# Designing a minibinder for a phage regulatory CII family protein

The target is a phage regulatory CII family protein from Pseudomonadota.

Target sequence: MKPDQKRRWHAMHARRLIAACGGLDESAGVCRVQKSQLSDYQSPHVEAFMPADVMADLEAYAGEPIYSRALVGELPEAAPVCLTEEVCDVVESAADLQRQVRRALADGSITPAEREALQRSHADLLAELAQVGAELARGA

Starting binder: PESRDEIIYDKLRFLAFVLDAFLSSDDDDEAREFLDAFDAAIDAVQFFFDEYARESRRRRRRRRERRRRRRRDG

Predicted structure:
């Protein structure tokens, strides 16, 4: 992204976030910077960017990650995932795996193809648990 | 005291351990015992998560309903 396009992009999202907080006066009341600095963040003609801690305070006040969501969308990184949704996904994967095991044992011995599928599902479960573990460590 | 999420994570780690023991078992009777332990581990996790899973689904439905109502009203 070219420098003037970058300034315009950031100014637009800062403006959206400050508007969601109720405007400059209200935004200044919930973060460490004053109205004049917040106004600079909204201007595409000023090379001033909103600091991450100010962004976090305003987004917490607005109740929505307006600016942070846009930043994630510009990068090909995975968005933060809600811990509850991650744990629900692991529980669903484990339940599917349980059904596979019960079906295989009910039909007799486990075939080589069934064993391979179960081993693959086990590896996926471990990978999902590692993601939950990383999220818990971040909350610590 | 552990948080609710930490307790659930520990239960899920135990579940993965029980599954590994099941997959490593050569004896069908022993494998069935591990399956019973696996079932108990899943039930324990499900007991802790039912509220969270319902809440997440309700939040998504309420957001979709609000968007539909706003569009209809203009």
């Amino acid at each position: 992204m070219k420098p003037d396009q970058k300034r315009r992009w950031h100014a637009m999202h800062a403006r959206r976030l400050i508007a969601a907080c109720g405007g400059l006066d209200e935004s200044a009341g919930v973060c460490r910077v004053q109205k004049s600095q917040l106004s600079d963040y909204q201007s595409p003609h000023v090379e001033a960017f909103m600091p991450a801690d100010v962004m976090a305070d305003l987004e917490a006040y607005a109740g929505e990650p307006i600016y942070s969501r846009a930043l994630v969308g510009e990068l090909p990184e995975a968005a933060p995932v809600c811990l509850t949704e991650e744990v629900c996904d692991v529980v669903e994967s484990a339940a599917d795996l349980q059904r596979q095991v019960r079906r295989a044992l009910a039909d007799g011995s486990i075939t080589p193809a069934e064993r391979e599928a179960l081993q693959r599902s086990h590896a996926d479960l471990l990978a999902e648990l590692a993601q939950v573990g990383a999220e818990l460590a971040r909350g610590a | 005291p552990e948080s609710r999420d930490e307790i659930i994570y520990d239960k899920l780690r135990f579940l993965a351990f029980v599954l590994d023991a099941f997959l490593s078992s050569d004896d069908d009777d022993e494998a069935r015992e591990f399956l019973d332990a696996f079932d108990a581990a899943i039930d324990a996790v499900q007991f802790f998560f039912d509220e969270y899973a319902r809440e997440s689904r309700r939040r998504r439905r309420r957001r979709r309903e609000r968007r539909r109502r706003r569009r209809r009203d203009g």

Every structure and binding outcome here is a computed prediction, and none has been measured.

## 1. A53I

In simulations of the complex, the A53I variant is predicted to bind more favorably than the starting design. The start has no reliable pose, so the alanine's contacts are unknown. The isoleucine, on the binder's second helix, only grazes target C88 and V91. A larger nonpolar side chain plausibly suits that patch, though such light contact explains little. This candidate becomes the running best.

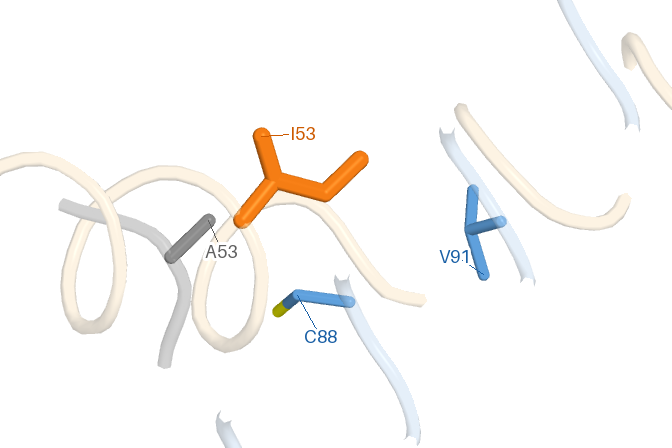
A53I near target C88 and V91, with the old side chain in gray, the new one in orange and target residues in blue. Dashes in these pictures mark polar contacts in a single prediction; the discussion ignores those that don't recur across predictions.

## 2. R13Q

If you make R13Q, predicted binding goes up. On the binder's first helix, the arginine only brushes target L129, whereas the glutamine packs against target Q5. Binder E2 also gains a salt bridge to target K2. Removing a positive charge may help near the target's basic N-terminal stretch. The substitution is carried forward.

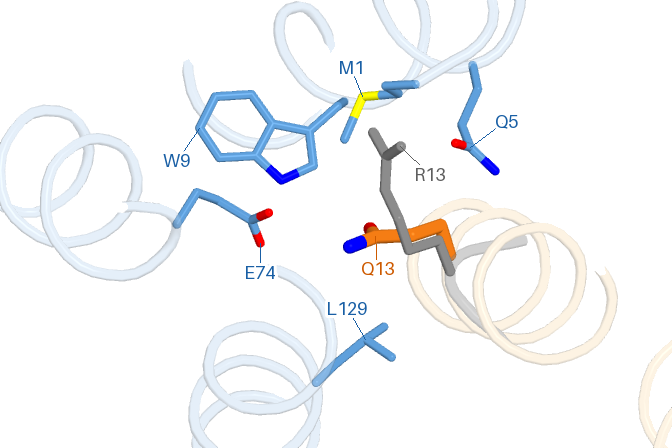
R13Q with target Q5, W9 and L129, the old binder overlaid on the new pose.

## 3. L19M

The computed call for L19M is that binding is up. The first-helix leucine rests on target L97 and H122, and the methionine trades L97 for L118. Its flexible, unbranched chain may fit this surface better, and nearby binder F22 gains packing against target R115 and L118. M19 joins the running best.

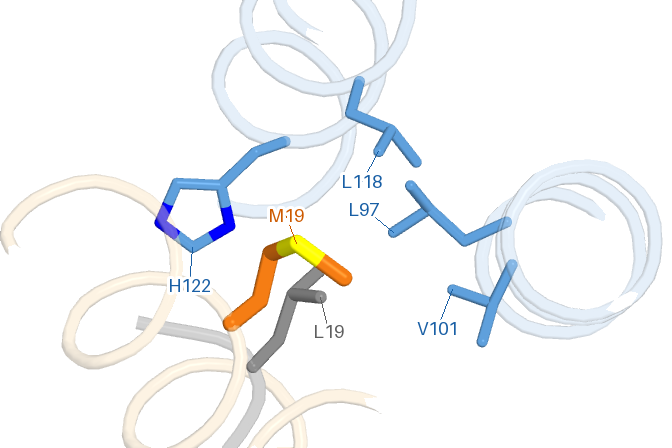
L19M among target L97, V101, L118 and H122.

## 4. D20E

The D20E variant is predicted to bind more favorably than the running best. The aspartate, also on the first helix, packs on target M12 and forms a salt bridge with R15. Glutamate gives up that bridge but lies against target M12, R15 and R16 and hydrogen-bonds to H122. The extra methylene seems to extend its reach while keeping a negative charge near the arginines. E20 is kept.

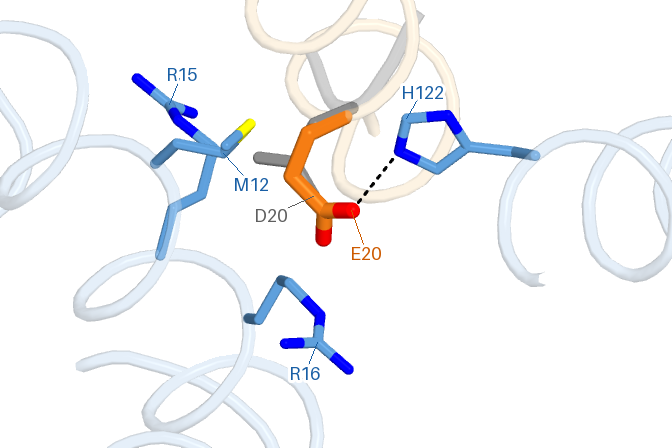
D20E with target M12, R15, R16 and H122.

## 5. L35F

Make L35F, and predicted binding goes down. The second-helix leucine nestles against target V101, L105 and I110, but phenylalanine loses I110. A flat, rigid ring probably matches this aliphatic patch less well. The running best keeps L35.

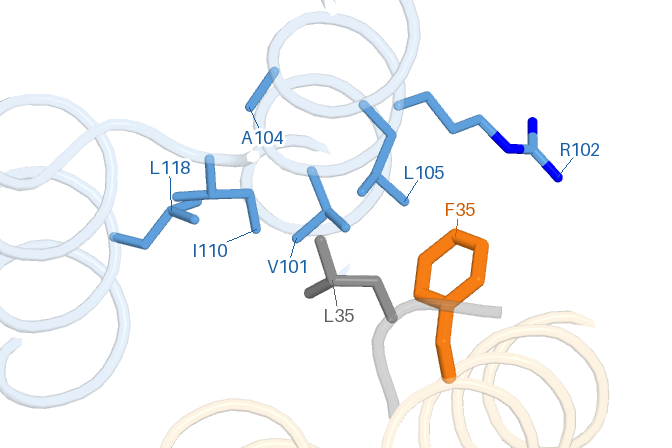
L35F beside target V101, L105 and I110.

## 6. E6R

For E6R, the prediction is that binding is down. The first-helix glutamate hardly reaches target L136, while arginine packs against it. However, binder D10 loses its salt bridge and backbone hydrogen bond to target R8. Reversing the charge near the target's basic N-terminus may cost more than the packing earns. E6 stays.

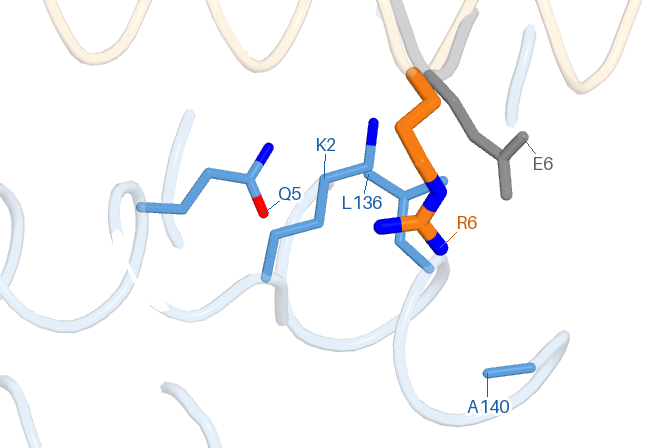
E6R near target K2, Q5 and L136.

## 7. R69S

In simulations, the R69S variant is predicted to bind less favorably than the running best. Neither side chain, late in the second helix, makes lasting contact with the target, so local contacts do not explain the result. Far away, binder D5 loses its hold on target T84. The substitution is dropped.

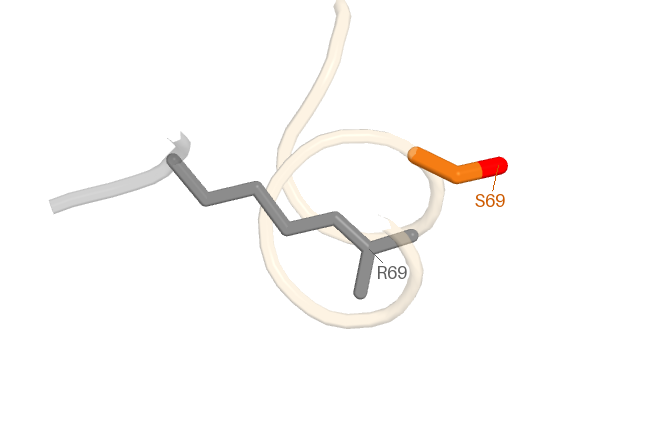
R69S, the old binder overlaid on the new pose, with no target residue close enough to draw.

## 8. F22L

If you make F22L, expected binding falls. The first-helix phenylalanine packs against target I110, R115 and L118, and a backbone hydrogen bond also links it to R115. Leucine loses these and merely skims target V101. It stays hydrophobic but appears too small to span the site, so F22 remains.

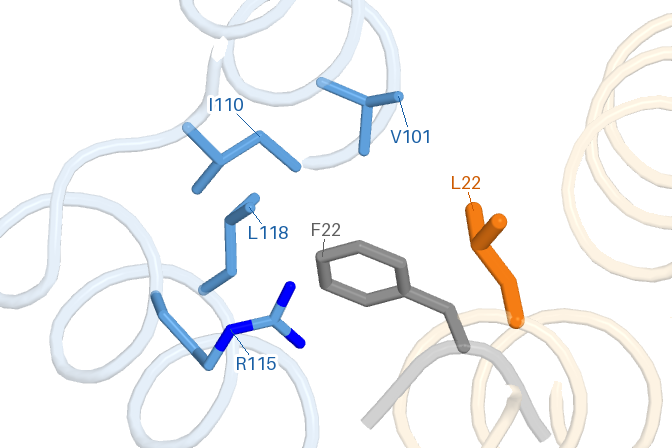
F22L with target V101, I110, R115 and L118.

## 9. Q13Y

The modelled verdict on Q13Y is that binding is down. In the running best, the glutamine packs on target Q5 and W9 and hydrogen-bonds to R8. Tyrosine hydrogen-bonds to W9 and packs on W9 and L129, but leaves Q5 and R8. A slimmer polar side chain seems better matched here, and Q13 is retained.

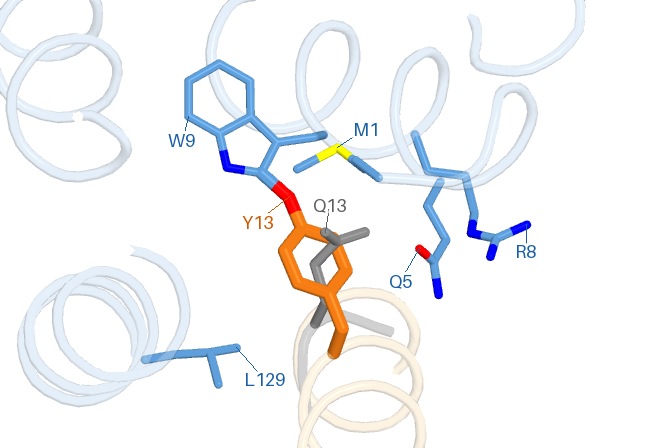
Q13Y among target Q5, R8, W9 and L129.

## 10. D39T

The D39T variant is expected to bind less favorably than the running best. The second-helix aspartate hydrogen-bonds to target Q98 and both packs against R102 and forms a salt bridge with it. Threonine, neutral and branched, makes no persistent contact. Losing the charge pairing is the likely cost, and D39 stays.

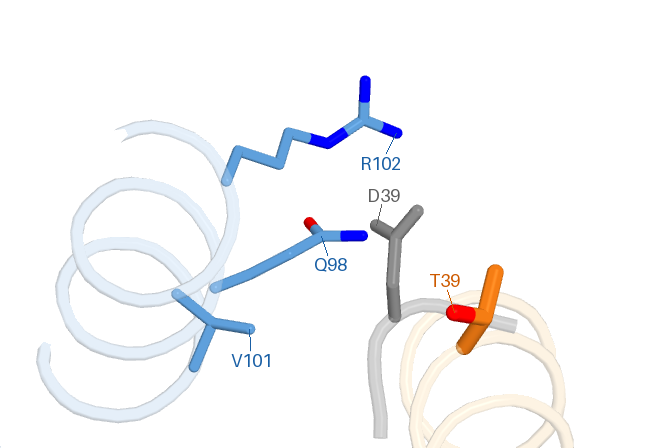
D39T facing target Q98, V101 and R102.

## 11. F14Y

With F14Y, predicted binding goes down. Both rings sit on the first helix and pack against target R8, so the local contacts offer no explanation. Binder D5 loses target T84 and V87, but that recurs with unrelated substitutions and says little about the added hydroxyl. F14 is kept.

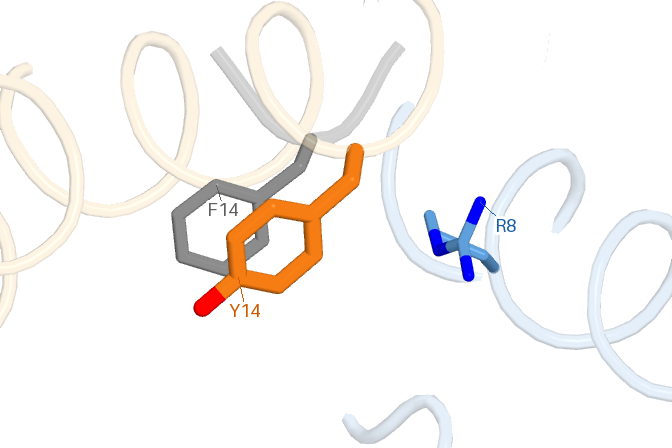
F14Y next to target R8.

## 12. E55A

The computed call for E55A is weaker binding. The second-helix glutamate packs against target C88, and alanine has no stable contact. Even a charged side chain can supply packing through its methylenes, which may be what is lost here. The running best is unchanged.

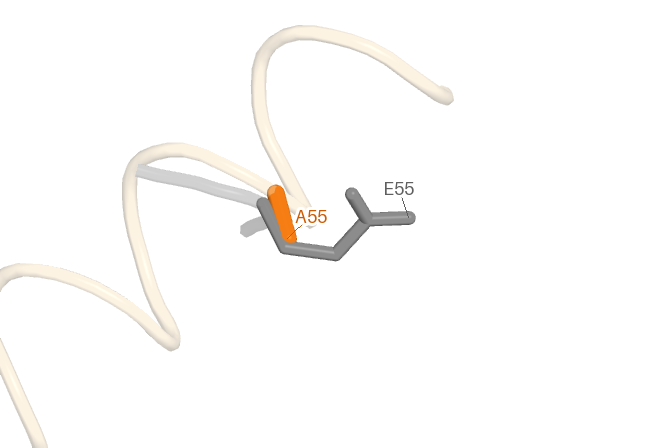
E55A, the old binder overlaid on the new pose, with no target residue near enough to show.

## 13. F17V

In simulations, the F17V variant is predicted to bind far less favorably than the running best. The first-helix phenylalanine lies against target R8, A11, M12 and P44. Valine holds none of them, and the binder's pose shifts. This suggests that the ring is an anchor that a small hydrophobic side chain cannot replace. F17 stays.

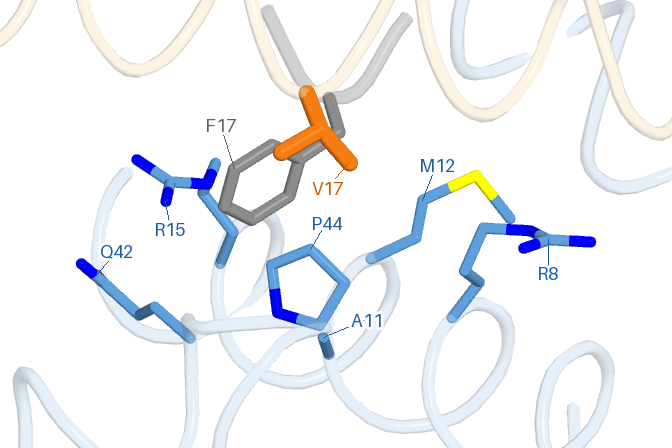
F17V with target R8, A11, M12 and P44.

## 14. E20R

If you make E20R, predicted binding drops sharply. Glutamate's packing on target M12, R15 and R16 disappears, and its hydrogen bond to H122 gives way to a glancing touch. Target R15 and R16 probably repel the new positive charge. Since glutamate also outperforms aspartate, both charge and reach appear to matter. E20 remains.

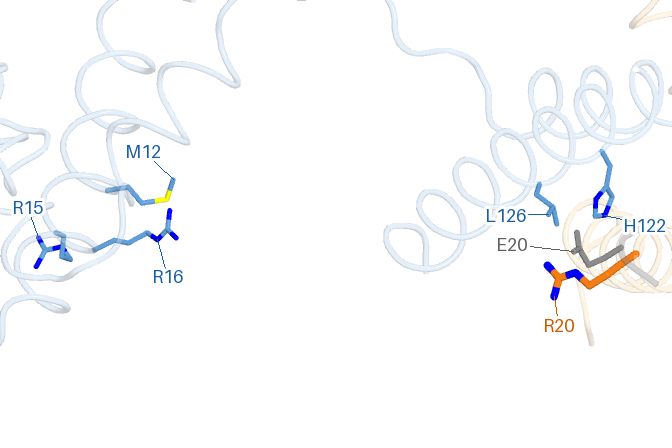
E20R near target M12, R15, R16 and H122.

## 15. S24N

For S24N, modelled binding is down by a wide margin. The first-helix serine packs against target R15 and hydrogen-bonds to it, while asparagine only grazes R15 and A19. Both are polar, but the larger amide may be unable to match the hydroxyl's close geometry. The substitution is discarded.

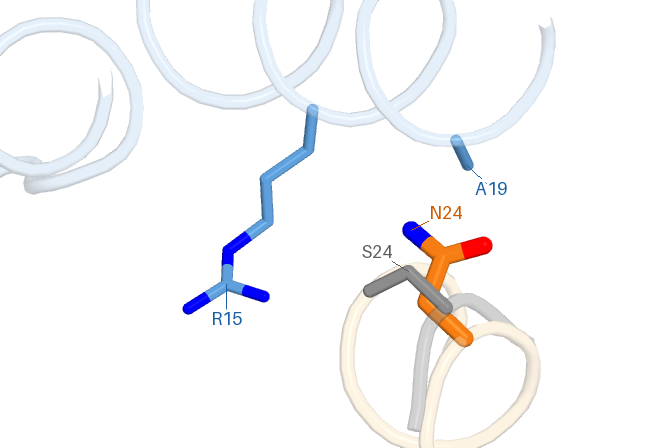
S24N beside target R15 and A19.

## 16. D5M

The D5M variant is predicted to bind less favorably than the running best. Early in the first helix, the aspartate packs on target L83, T84 and V87 and hydrogen-bonds to T84. Methionine keeps L83 and V87 but loses T84. Despite the nonpolar neighbors, a good hydrogen-bond acceptor seems preferable, and D5 is retained.

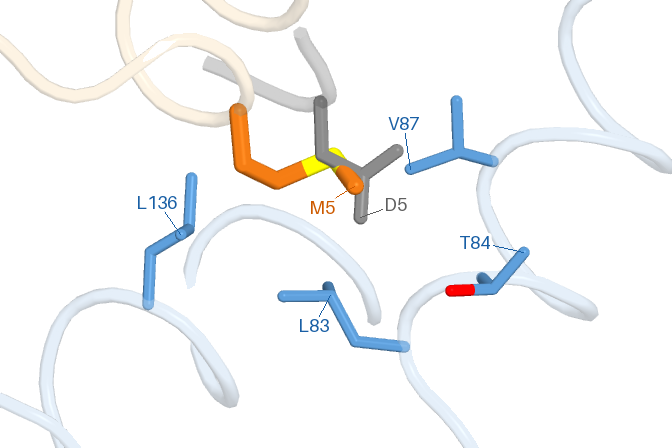
D5M with target L83, T84 and V87.

## 17. Q13V

Make Q13V, and expected binding falls steeply. Valine packs on target R8 but loses glutamine's hydrogen bond to it, along with the contacts to Q5 and W9. It is short, nonpolar and less suited to a helix. With arginine and tyrosine also faring worse, this position seems to favor a slender, neutral, polar side chain. Q13 stays.

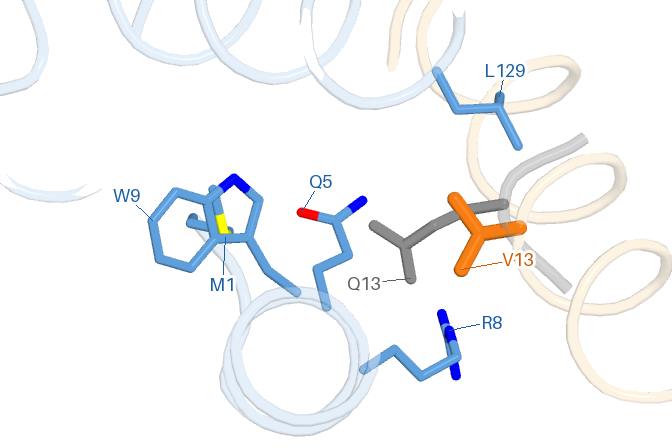
Q13V among target Q5, R8 and W9.

## What this target wants from a binder

The best design overall carries A53I + R13Q + L19M + D20E. It is predicted to bind far better than the start, with a confidently modelled interface.

Final binder: PESRDEIIYDKLQFLAFVMEAFLSSDDDDEAREFLDAFDAAIDAVQFFFDEYIRESRRRRRRRRERRRRRRRDG

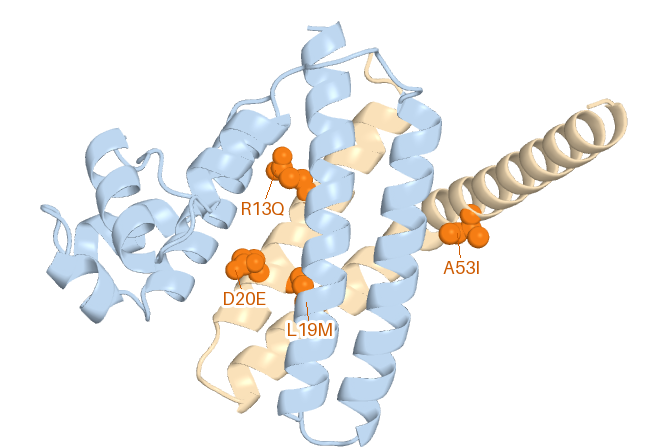
The final complex, with the target in pale blue, the binder in pale orange and the side chains that differ from the start as orange spheres.

The predictions favor well-fitted hydrophobic side chains on both binder helices. On the first, aromatic F17 covers target R8, A11, M12 and P44, aromatic F22 spans target I110, R115 and L118, and flexible M19 meets target L118 and H122. On the second, aliphatic L35 suits target V101, L105 and I110, while I53 settles against target V91 and E92. Binder F38, I42, F49 and Y52 add packing along the target's V87 to V101 stretch, though none was varied.

Among polar positions, the predictions favor a long acidic side chain at binder position 20, beside target R15 and R16, and aspartate at 39, opposite target R102. They also favor glutamine at 13 for target Q5, R8 and W9, a small hydroxyl at 24 for target R15, aspartate at 5 for target T84, and enough length at 55 to reach target C88.

The models argue against shrinking the rings at binder positions 17 and 22, enlarging 24 or 35, placing positive charge at 6, 13 or 20, and removing the hydrogen-bonding groups at 5, 13 or 39. Even a conservative or remote substitution, such as F14Y or R69S, can lower predicted binding.